# A Minibinder Against a SocA Family Antitoxin

Our starting design was a helical minibinder of 64 residues, with its first two helices laid against a mostly helical patch of the target. That target was a SocA family antitoxin from a type VI toxin-antitoxin system in Sphingomonadaceae.

The target: MSYDARAVANCIIDLSLEYDQQLTHLSLQKILYFVHGKYLIVSGFPLVGGHFEAWQYGPVHPLIFSSFKKTRGRPITEKAKRTDLLSGEEREIEPIEDKNIRLFIRVNSAHFLKLSAGRLVDLSHAKGSPWDILTKRDSNSRVFGDRITNEIIKKYFNRHIVPIRDQPSCGEPIDEQPPSRD

The starting design: QSREAEILAAFIASMLAEAEAAGDDDMIDSSIEFAEEVLEEGDLSEEIARKIRELIRKYRRRRR

Structure prediction before any mutation:
Amino acid sequence: MSYDARAVANCIIDLSLEYDQQLTHLSLQKILYFVHGKYLIVSGFPLVGGHFEAWQYGPVHPLIFSSFKKTRGRPITEKAKRTDLLSGEEREIEPIEDKNIRLFIRVNSAHFLKLSAGRLVDLSHAKGSPWDILTKRDSNSRVFGDRITNEIIKKYFNRHIVPIRDQPSCGEPIDEQPPSRD
Amino acid sequence: QSREAEILAAFIASMLAEAEAAGDDDMIDSSIEFAEEVLEEGDLSEEIARKIRELIRKYRRRRR
């Protein structure tokens, strides 16, 4: 049993605002993925509905991308909403009511919110991680866009470990674009 | 009721163990604070609450 990706993302956004921490869309995507992956390996069940894809700067959930792409590199200040099909009005996403699920999301998010975008990307790129395995094509080349299945996450999520470095490998990215699909 | 509570308890244990292995005292302290928040606000059985209290005692002793 999984939750709407926007409902989980909105929990992360609420926490960032509570902590007065700036959160870009790119960082949100990585945190959402890590919270989902941790829940999956601890519980055996998916937290976030839908799927993640392996993009250049790490895992991305397409529904969340659509919800927040207009922020570009600016900090997120508003939660995701949806359009009511009957009225055409924007409506709030129903919040997650289970206290224990909200607490799980809160704690995982708090940990990752302390990391810069560049650190989150380095972590998502960890050698042998789901992203690394799925994107590697041959020596020194990568292909992006493939689904990161829950099966691959279960098997390789614990590879998301990198040494602390003075400078993140990709700098501090603030935005990302969908990969080309042909 | 209890699946999500068991997941929280397992996650707290995992987070504390990882923080200890890394020698990250700030993360140990943060994890204890979260465990206390879970005891106060979570929807827990007595069995799971007892397990979390044991984790807090174990790691608080190491910090003192």

On the binder's first helix, Ile7, Leu8 and Phe11 gathered around the target's Phe104, while Ser14 and Glu18 made polar contacts with the target's Lys38. The second helix lay beside the target's Leu103, Arg106 and Val107, and in the following loop, the backbone of Asp43 hydrogen-bonded to the target's Asn100.

Every structure and binding outcome here came from computation, not experiment. Each candidate was made from, and compared with, the best design so far, which I'll call the template.

## The salt bridges

Let's begin with E18Q. On the binder's first helix, Glu18 formed a salt bridge with the target's Lys38. Given this change, the model expected essentially unaltered binding.

Gln18 only brushed Lys38. Elsewhere, the binder's Phe11 picked up the target's Val42, and its Met15 let go of the target's Val107. The salt bridge seemed dispensable, perhaps because water competes well for exposed charges. The template stayed as it was.

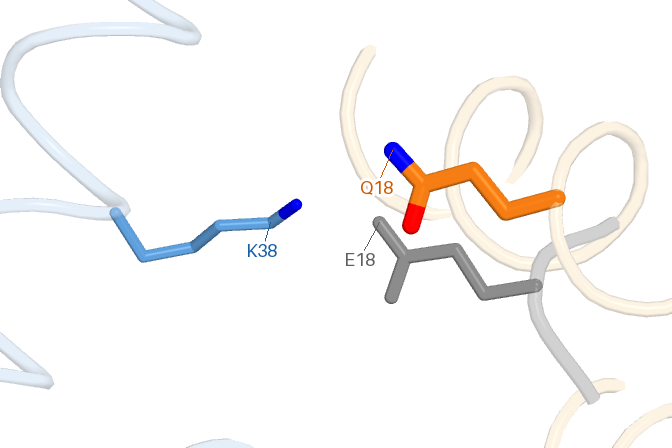
E18Q beside the target's Lys38, with the old side chain in gray, the new one in orange and the target residue in blue. Dashes in these pictures mark polar contacts in a single prediction; some don't hold up in repeat predictions, and the text doesn't count them.

On the second helix came E37I. Glu37 rested against the target's Leu103 and Arg106, forming a salt bridge with the arginine. This change increased the binder's predicted affinity, and the candidate became the template.

Yet Ile37 merely grazed Leu103, so the contacts did not explain the gain. One possibility is that confining a glutamate here cost more in lost hydration than its salt bridge repaid.

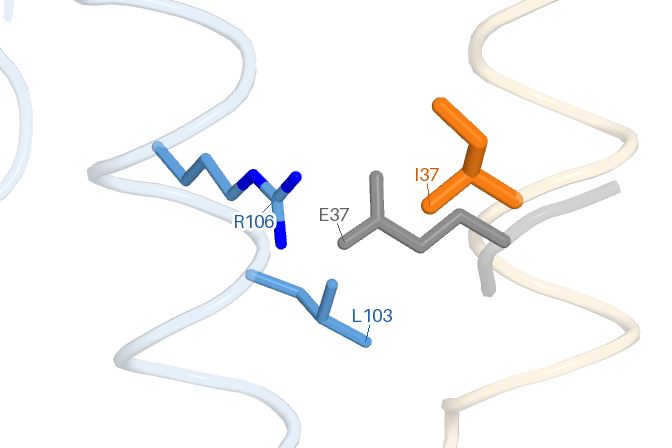
E37I with the target's Leu103 and Arg106.

## The hydrophobic center and its edge

Now consider F11W. Phe11 sat in the middle of the first helix, among the target's Lys38, Phe104, Val107 and Asn108. In modelled binding, this candidate was impaired, and it was set aside.

Trp11 kept all those neighbors and even added a hydrogen bond to Asn108. I would infer that its larger ring system fitted the space less comfortably. An extra hydrogen bond need not make up for an awkward shape.

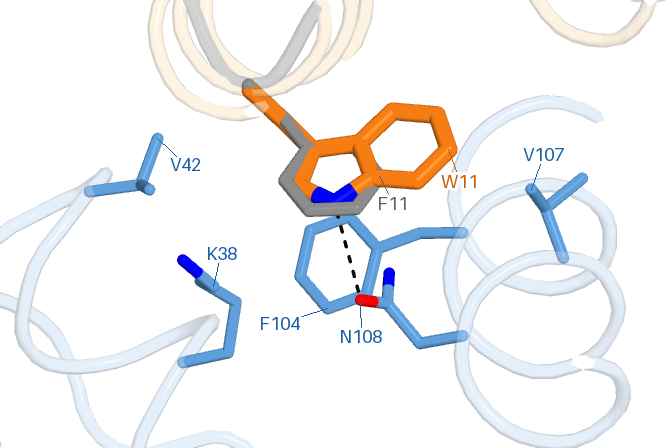
F11W among the target's Lys38, Val42, Phe104, Val107 and Asn108.

The next candidate combined L8F, F11M and E41K. Leu8 lay against the target's Asn100, Leu103 and Phe104, a turn away from Phe11 in its central site. On the second helix, Glu41 touched the target's Leu103 and, in this template, paired with its Arg106. The predicted interaction lost a great deal of strength against the template.

The model could not place this binder with confidence, so there were no reliable contacts to read. A bulky ring at position 8 may have crowded the center, or Lys41 may have been repelled by Arg106. We could blame no single change, and none was kept.

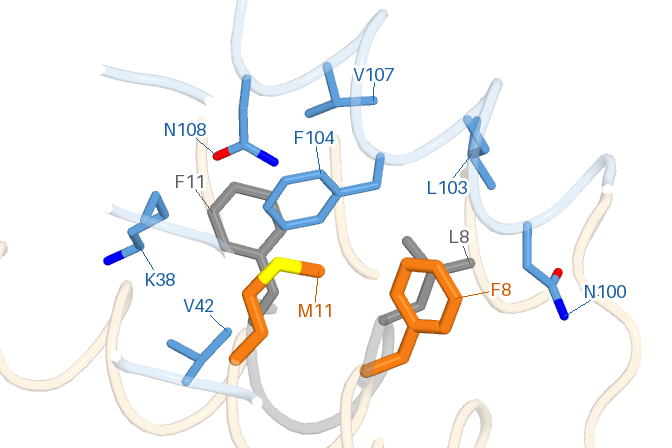
L8F and F11M, with target residues including Lys38, Asn100, Leu103, Phe104 and Val107.

Out at the edge, we had M27Q. Met27, early in the second helix, made only glancing contact with the target's His111. With glutamine there, the model expected about the same binding, and the template stood.

Gln27 found no lasting partner on the target. Presumably the methionine had contributed too little to be missed.

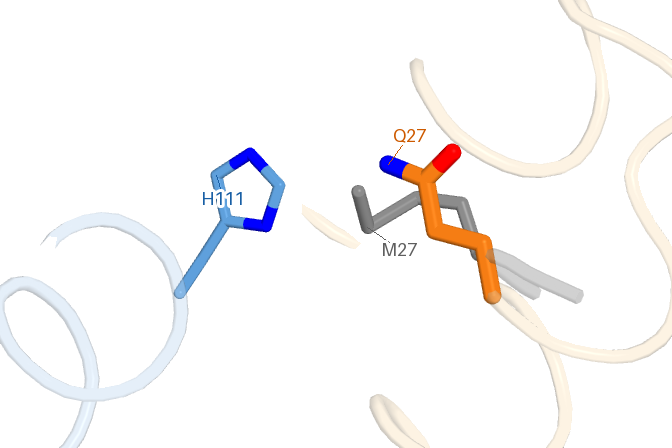
M27Q near the target's His111.

F11L brought us back to the center, where the phenylalanine ring met the target's Lys38, Phe104, Val107 and Asn108. The change raised the computed affinity and was carried forward.

Leu11 reached the very same residues. Notice that tryptophan, phenylalanine and leucine all shared these neighbors, yet the smallest did best. That suggested a site where a compact, branched hydrophobic side chain settled more easily than a flat ring.

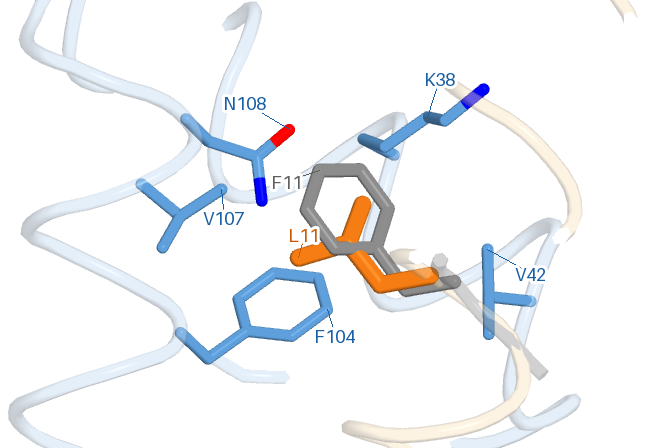
F11L among the target's Lys38, Val42, Phe104, Val107 and Asn108.

## The polar flank and the outer surface

S14P, E18S and A22F arrived together on the first helix. Ser14 hydrogen-bonded to the target's Lys38, Glu18 paired with that lysine's charge, and Ala22 had no regular target contact. As for predicted binding, the candidate was severely impaired, and it was dropped.

No trustworthy bound arrangement emerged. Proline was a natural suspect, since it lacks the backbone amide hydrogen that a helix relies on. But both polar partners of Lys38 had been replaced and a large ring added, so the causes could not be separated.

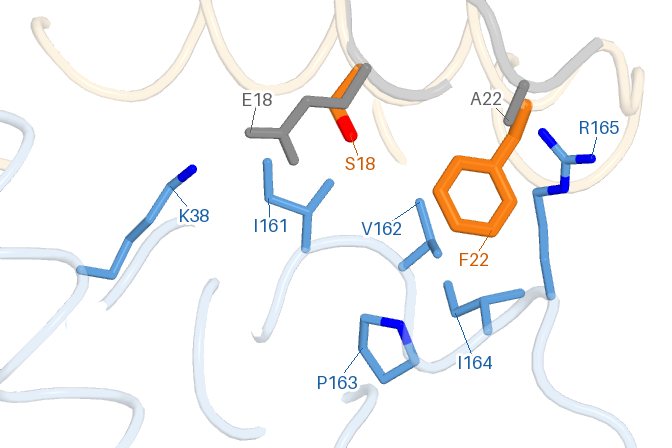
E18S and A22F, with the candidate laid onto the earlier design's pose, beside the target's Lys38 and Ile161 through Arg165.

R50E reversed a charge on the third helix, where Arg50 made no sustained contact with the target. The modelled interaction kept roughly the strength of the template, which remained in place.

Glu50 did not engage the target either. This position was probably too remote for its charge to matter.

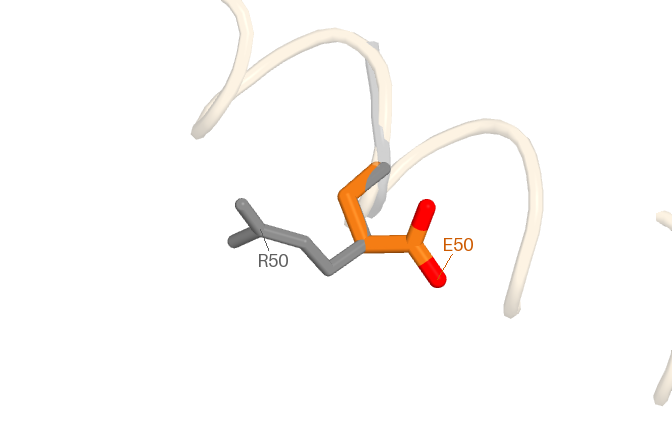
R50E, with no target residue close enough to be drawn.

Then came E18W, replacing the glutamate that paired with the target's Lys38. Given tryptophan here, the model expected diminished binding, so Glu18 stayed.

Trp18 leaned on the target's Ile161 instead. Remember that glutamine had given up the salt bridge at no apparent cost. The likelier trouble was therefore the tryptophan itself, a large and mostly nonpolar group in a polar spot.

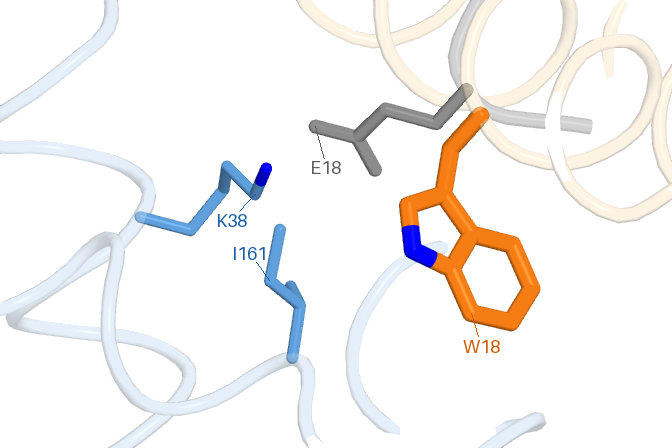
E18W with the target's Lys38 and Ile161.

## Along the paired helices

E41I altered the end of the second helix, where Glu41 now simply lay against the target's Leu103. This change sharply decreased predicted affinity and was not kept.

Ile41 still touched Leu103 and gained a backbone hydrogen bond to the target's Lys99, but the binder's Phe34 lost contact with the target's Ala110. The helix may have shifted, or the negative charge may have been useful near the target's Lys99 and Arg106. The contacts alone hardly accounted for so large a drop.

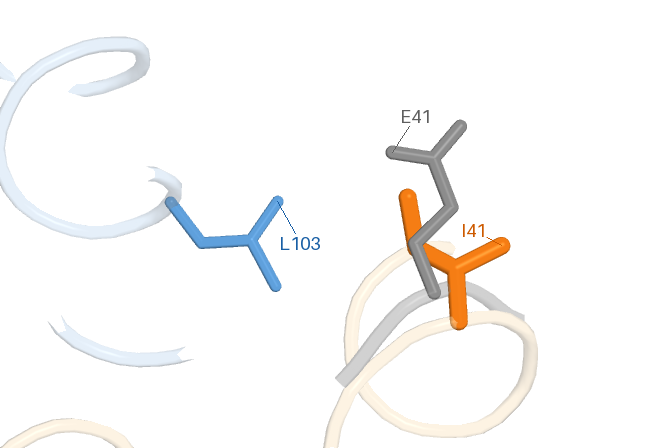
E41I beside the target's Leu103.

Two turns back along that helix was F34L. Phe34 rested on the target's Val107 and Ala110. In computed binding, the candidate was improved, and it became the template.

Leu34 retained both partners. As at position 11, leucine replaced a ring without changing neighbors, so a more comfortable fit was a plausible reason, though the contacts could not establish it.

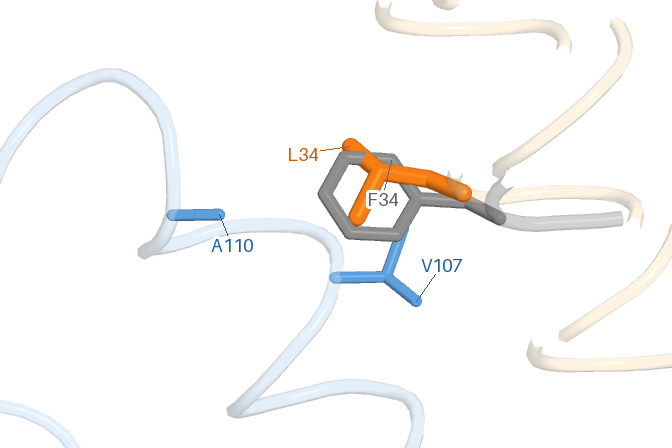
F34L against the target's Val107 and Ala110.

E4N took us to the start of the first helix, where Glu4 touched the target's Ile101. The predicted interaction was about as strong as the template's, and Glu4 was retained.

Asn4 stayed against Ile101 and added a hydrogen bond to the target's Asp98. At this peripheral position, the new bond probably just replaced one with water.

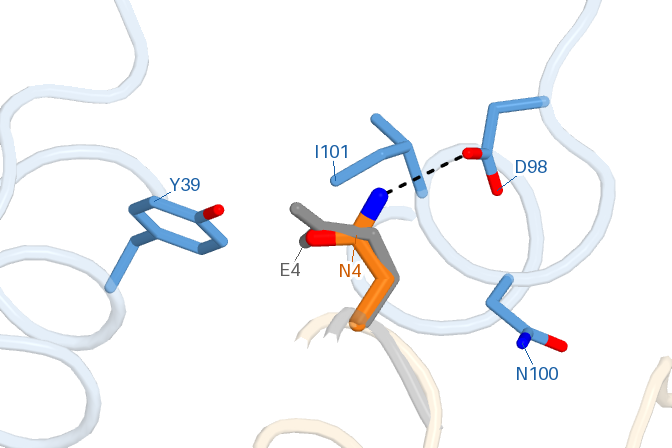
E4N with the target's Tyr39, Asp98, Asn100 and Ile101.

M15Q, M27F and S30L spanned both helices. Met15 contacted the target's Val107, Met27 by now lay against its His111, and Ser30 had no steady partner. Given these changes, the model expected improved binding, and all three entered the template.

Gln15 stayed against Val107 and hydrogen-bonded to that residue's backbone. Phe27 met His111, Leu30 covered the target's Ala110 and His111, and the binder's Leu34 now reached the target's Arg106. Together they appeared to extend the hydrophobic patch and add a polar anchor, although no candidate isolated any one contribution.

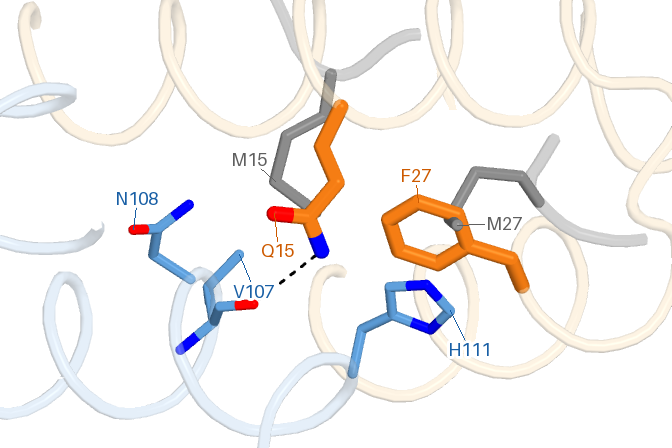
M15Q and M27F with the target's Val107, Asn108 and His111.

## The loop and its neighbors

L44W fell in the loop after the second helix, where Leu44 just skimmed the target's Asn100. The change greatly reduced modelled affinity and was discarded.

Trp44 made fuller contact with Asn100, but the binder's Asp43 lost its backbone hydrogen bond to that residue. The binder's Glu4 and Val38 also came away from the target's Ile101 and Leu103, respectively. The large ring seemed to wedge this end of the interface open.

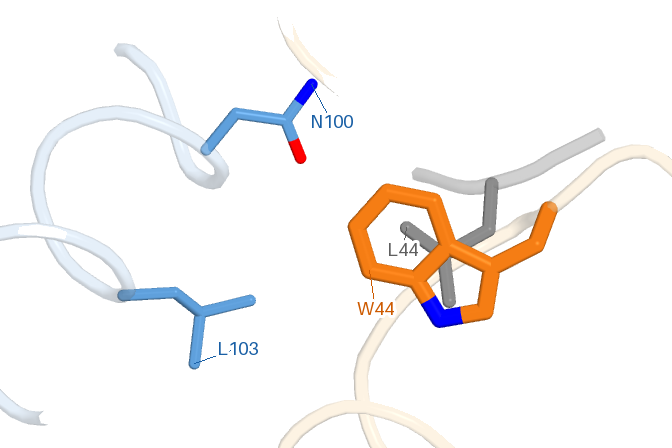
L44W beside the target's Asn100 and Leu103.

Another candidate carried E4R, L34V and L44F. Glu4 touched the target's Ile101 and sat near the like charge of its Asp98. Leu34 contacted the target's Arg106, Val107 and Ala110, while Leu44 grazed its Asn100. The computed interaction was far weaker than the template's, and none of these changes survived.

Arg4 kept Ile101 and formed a salt bridge with Asp98. The binder's Leu30 reached the target's Lys114, and its Glu41 made a backbone hydrogen bond to the target's Lys99. However, Val34 lost Ala110, Phe44 had no stable contact, and the Asp43 hydrogen bond disappeared again. That echo of L44W suggested an aromatic residue disturbed the loop, but valine, shorter and less suited to helices, could also have contributed.

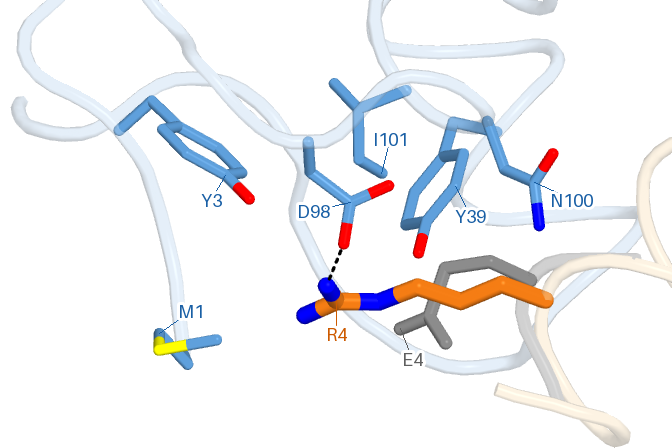
E4R with target residues including Tyr39, Asp98, Asn100 and Ile101.

With I37T we returned to the second helix, where Ile37 lightly touched the target's Leu103 and Arg106. In predicted binding, the candidate was about unchanged, so Ile37 stayed.

Thr37 only brushed Leu103. Since a small polar residue served about as well as isoleucine, the earlier gain here probably owed more to removing glutamate than to adding hydrophobic contact.

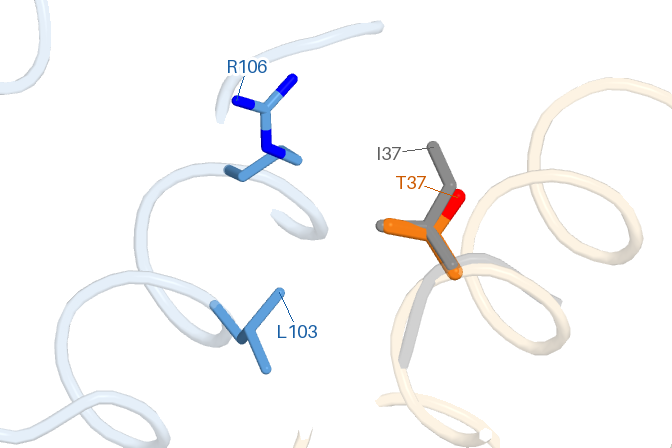
I37T with the target's Leu103 and Arg106.

## The whole interface

The best design overall carried F11L, M15Q, M27F, S30L, F34L and E37I. Its predicted binding was far better than the starting design's, and the model was confident in its interface.

The final design: QSREAEILAALIASQLAEAEAAGDDDFIDLSIELAEIVLEEGDLSEEIARKIRELIRKYRRRRR

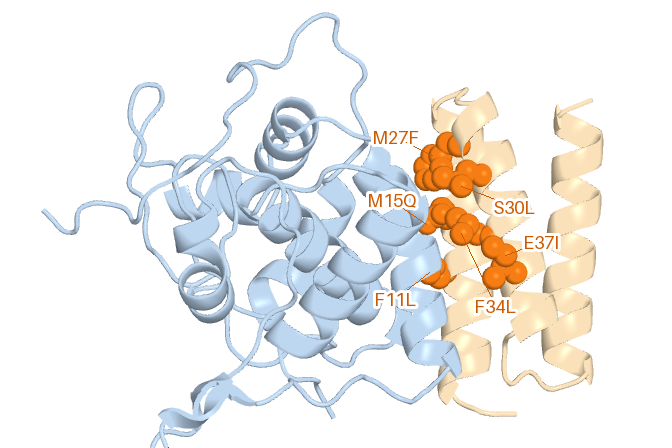
The final complex, with the target in pale blue, the binder in pale orange and the side chains that differ from the start as orange spheres.

So what did this target want? The predictions favored a compact aliphatic center: the binder's Ile7, Leu8 and Leu11 around the target's Phe104, and its Leu34 against the target's Val107 and Ala110. As a group, they favored Gln15 bonding to the target's backbone and Phe27 and Leu30 covering its His111. Uncharged side chains suited binder position 37, while the flank facing the target's Lys38 stayed polar, with Ser14 and either glutamate or glutamine at 18.

They also favored keeping the binder's Glu41 and Leu44, along with the Asp43 backbone bond to the target's Asn100. They argued against tryptophan at 11, 18 or 44, against isoleucine at 41 and, less certainly, against proline within the first helix. Above all, they gave little reason to add a hydrogen bond or salt bridge at the expense of the surrounding fit.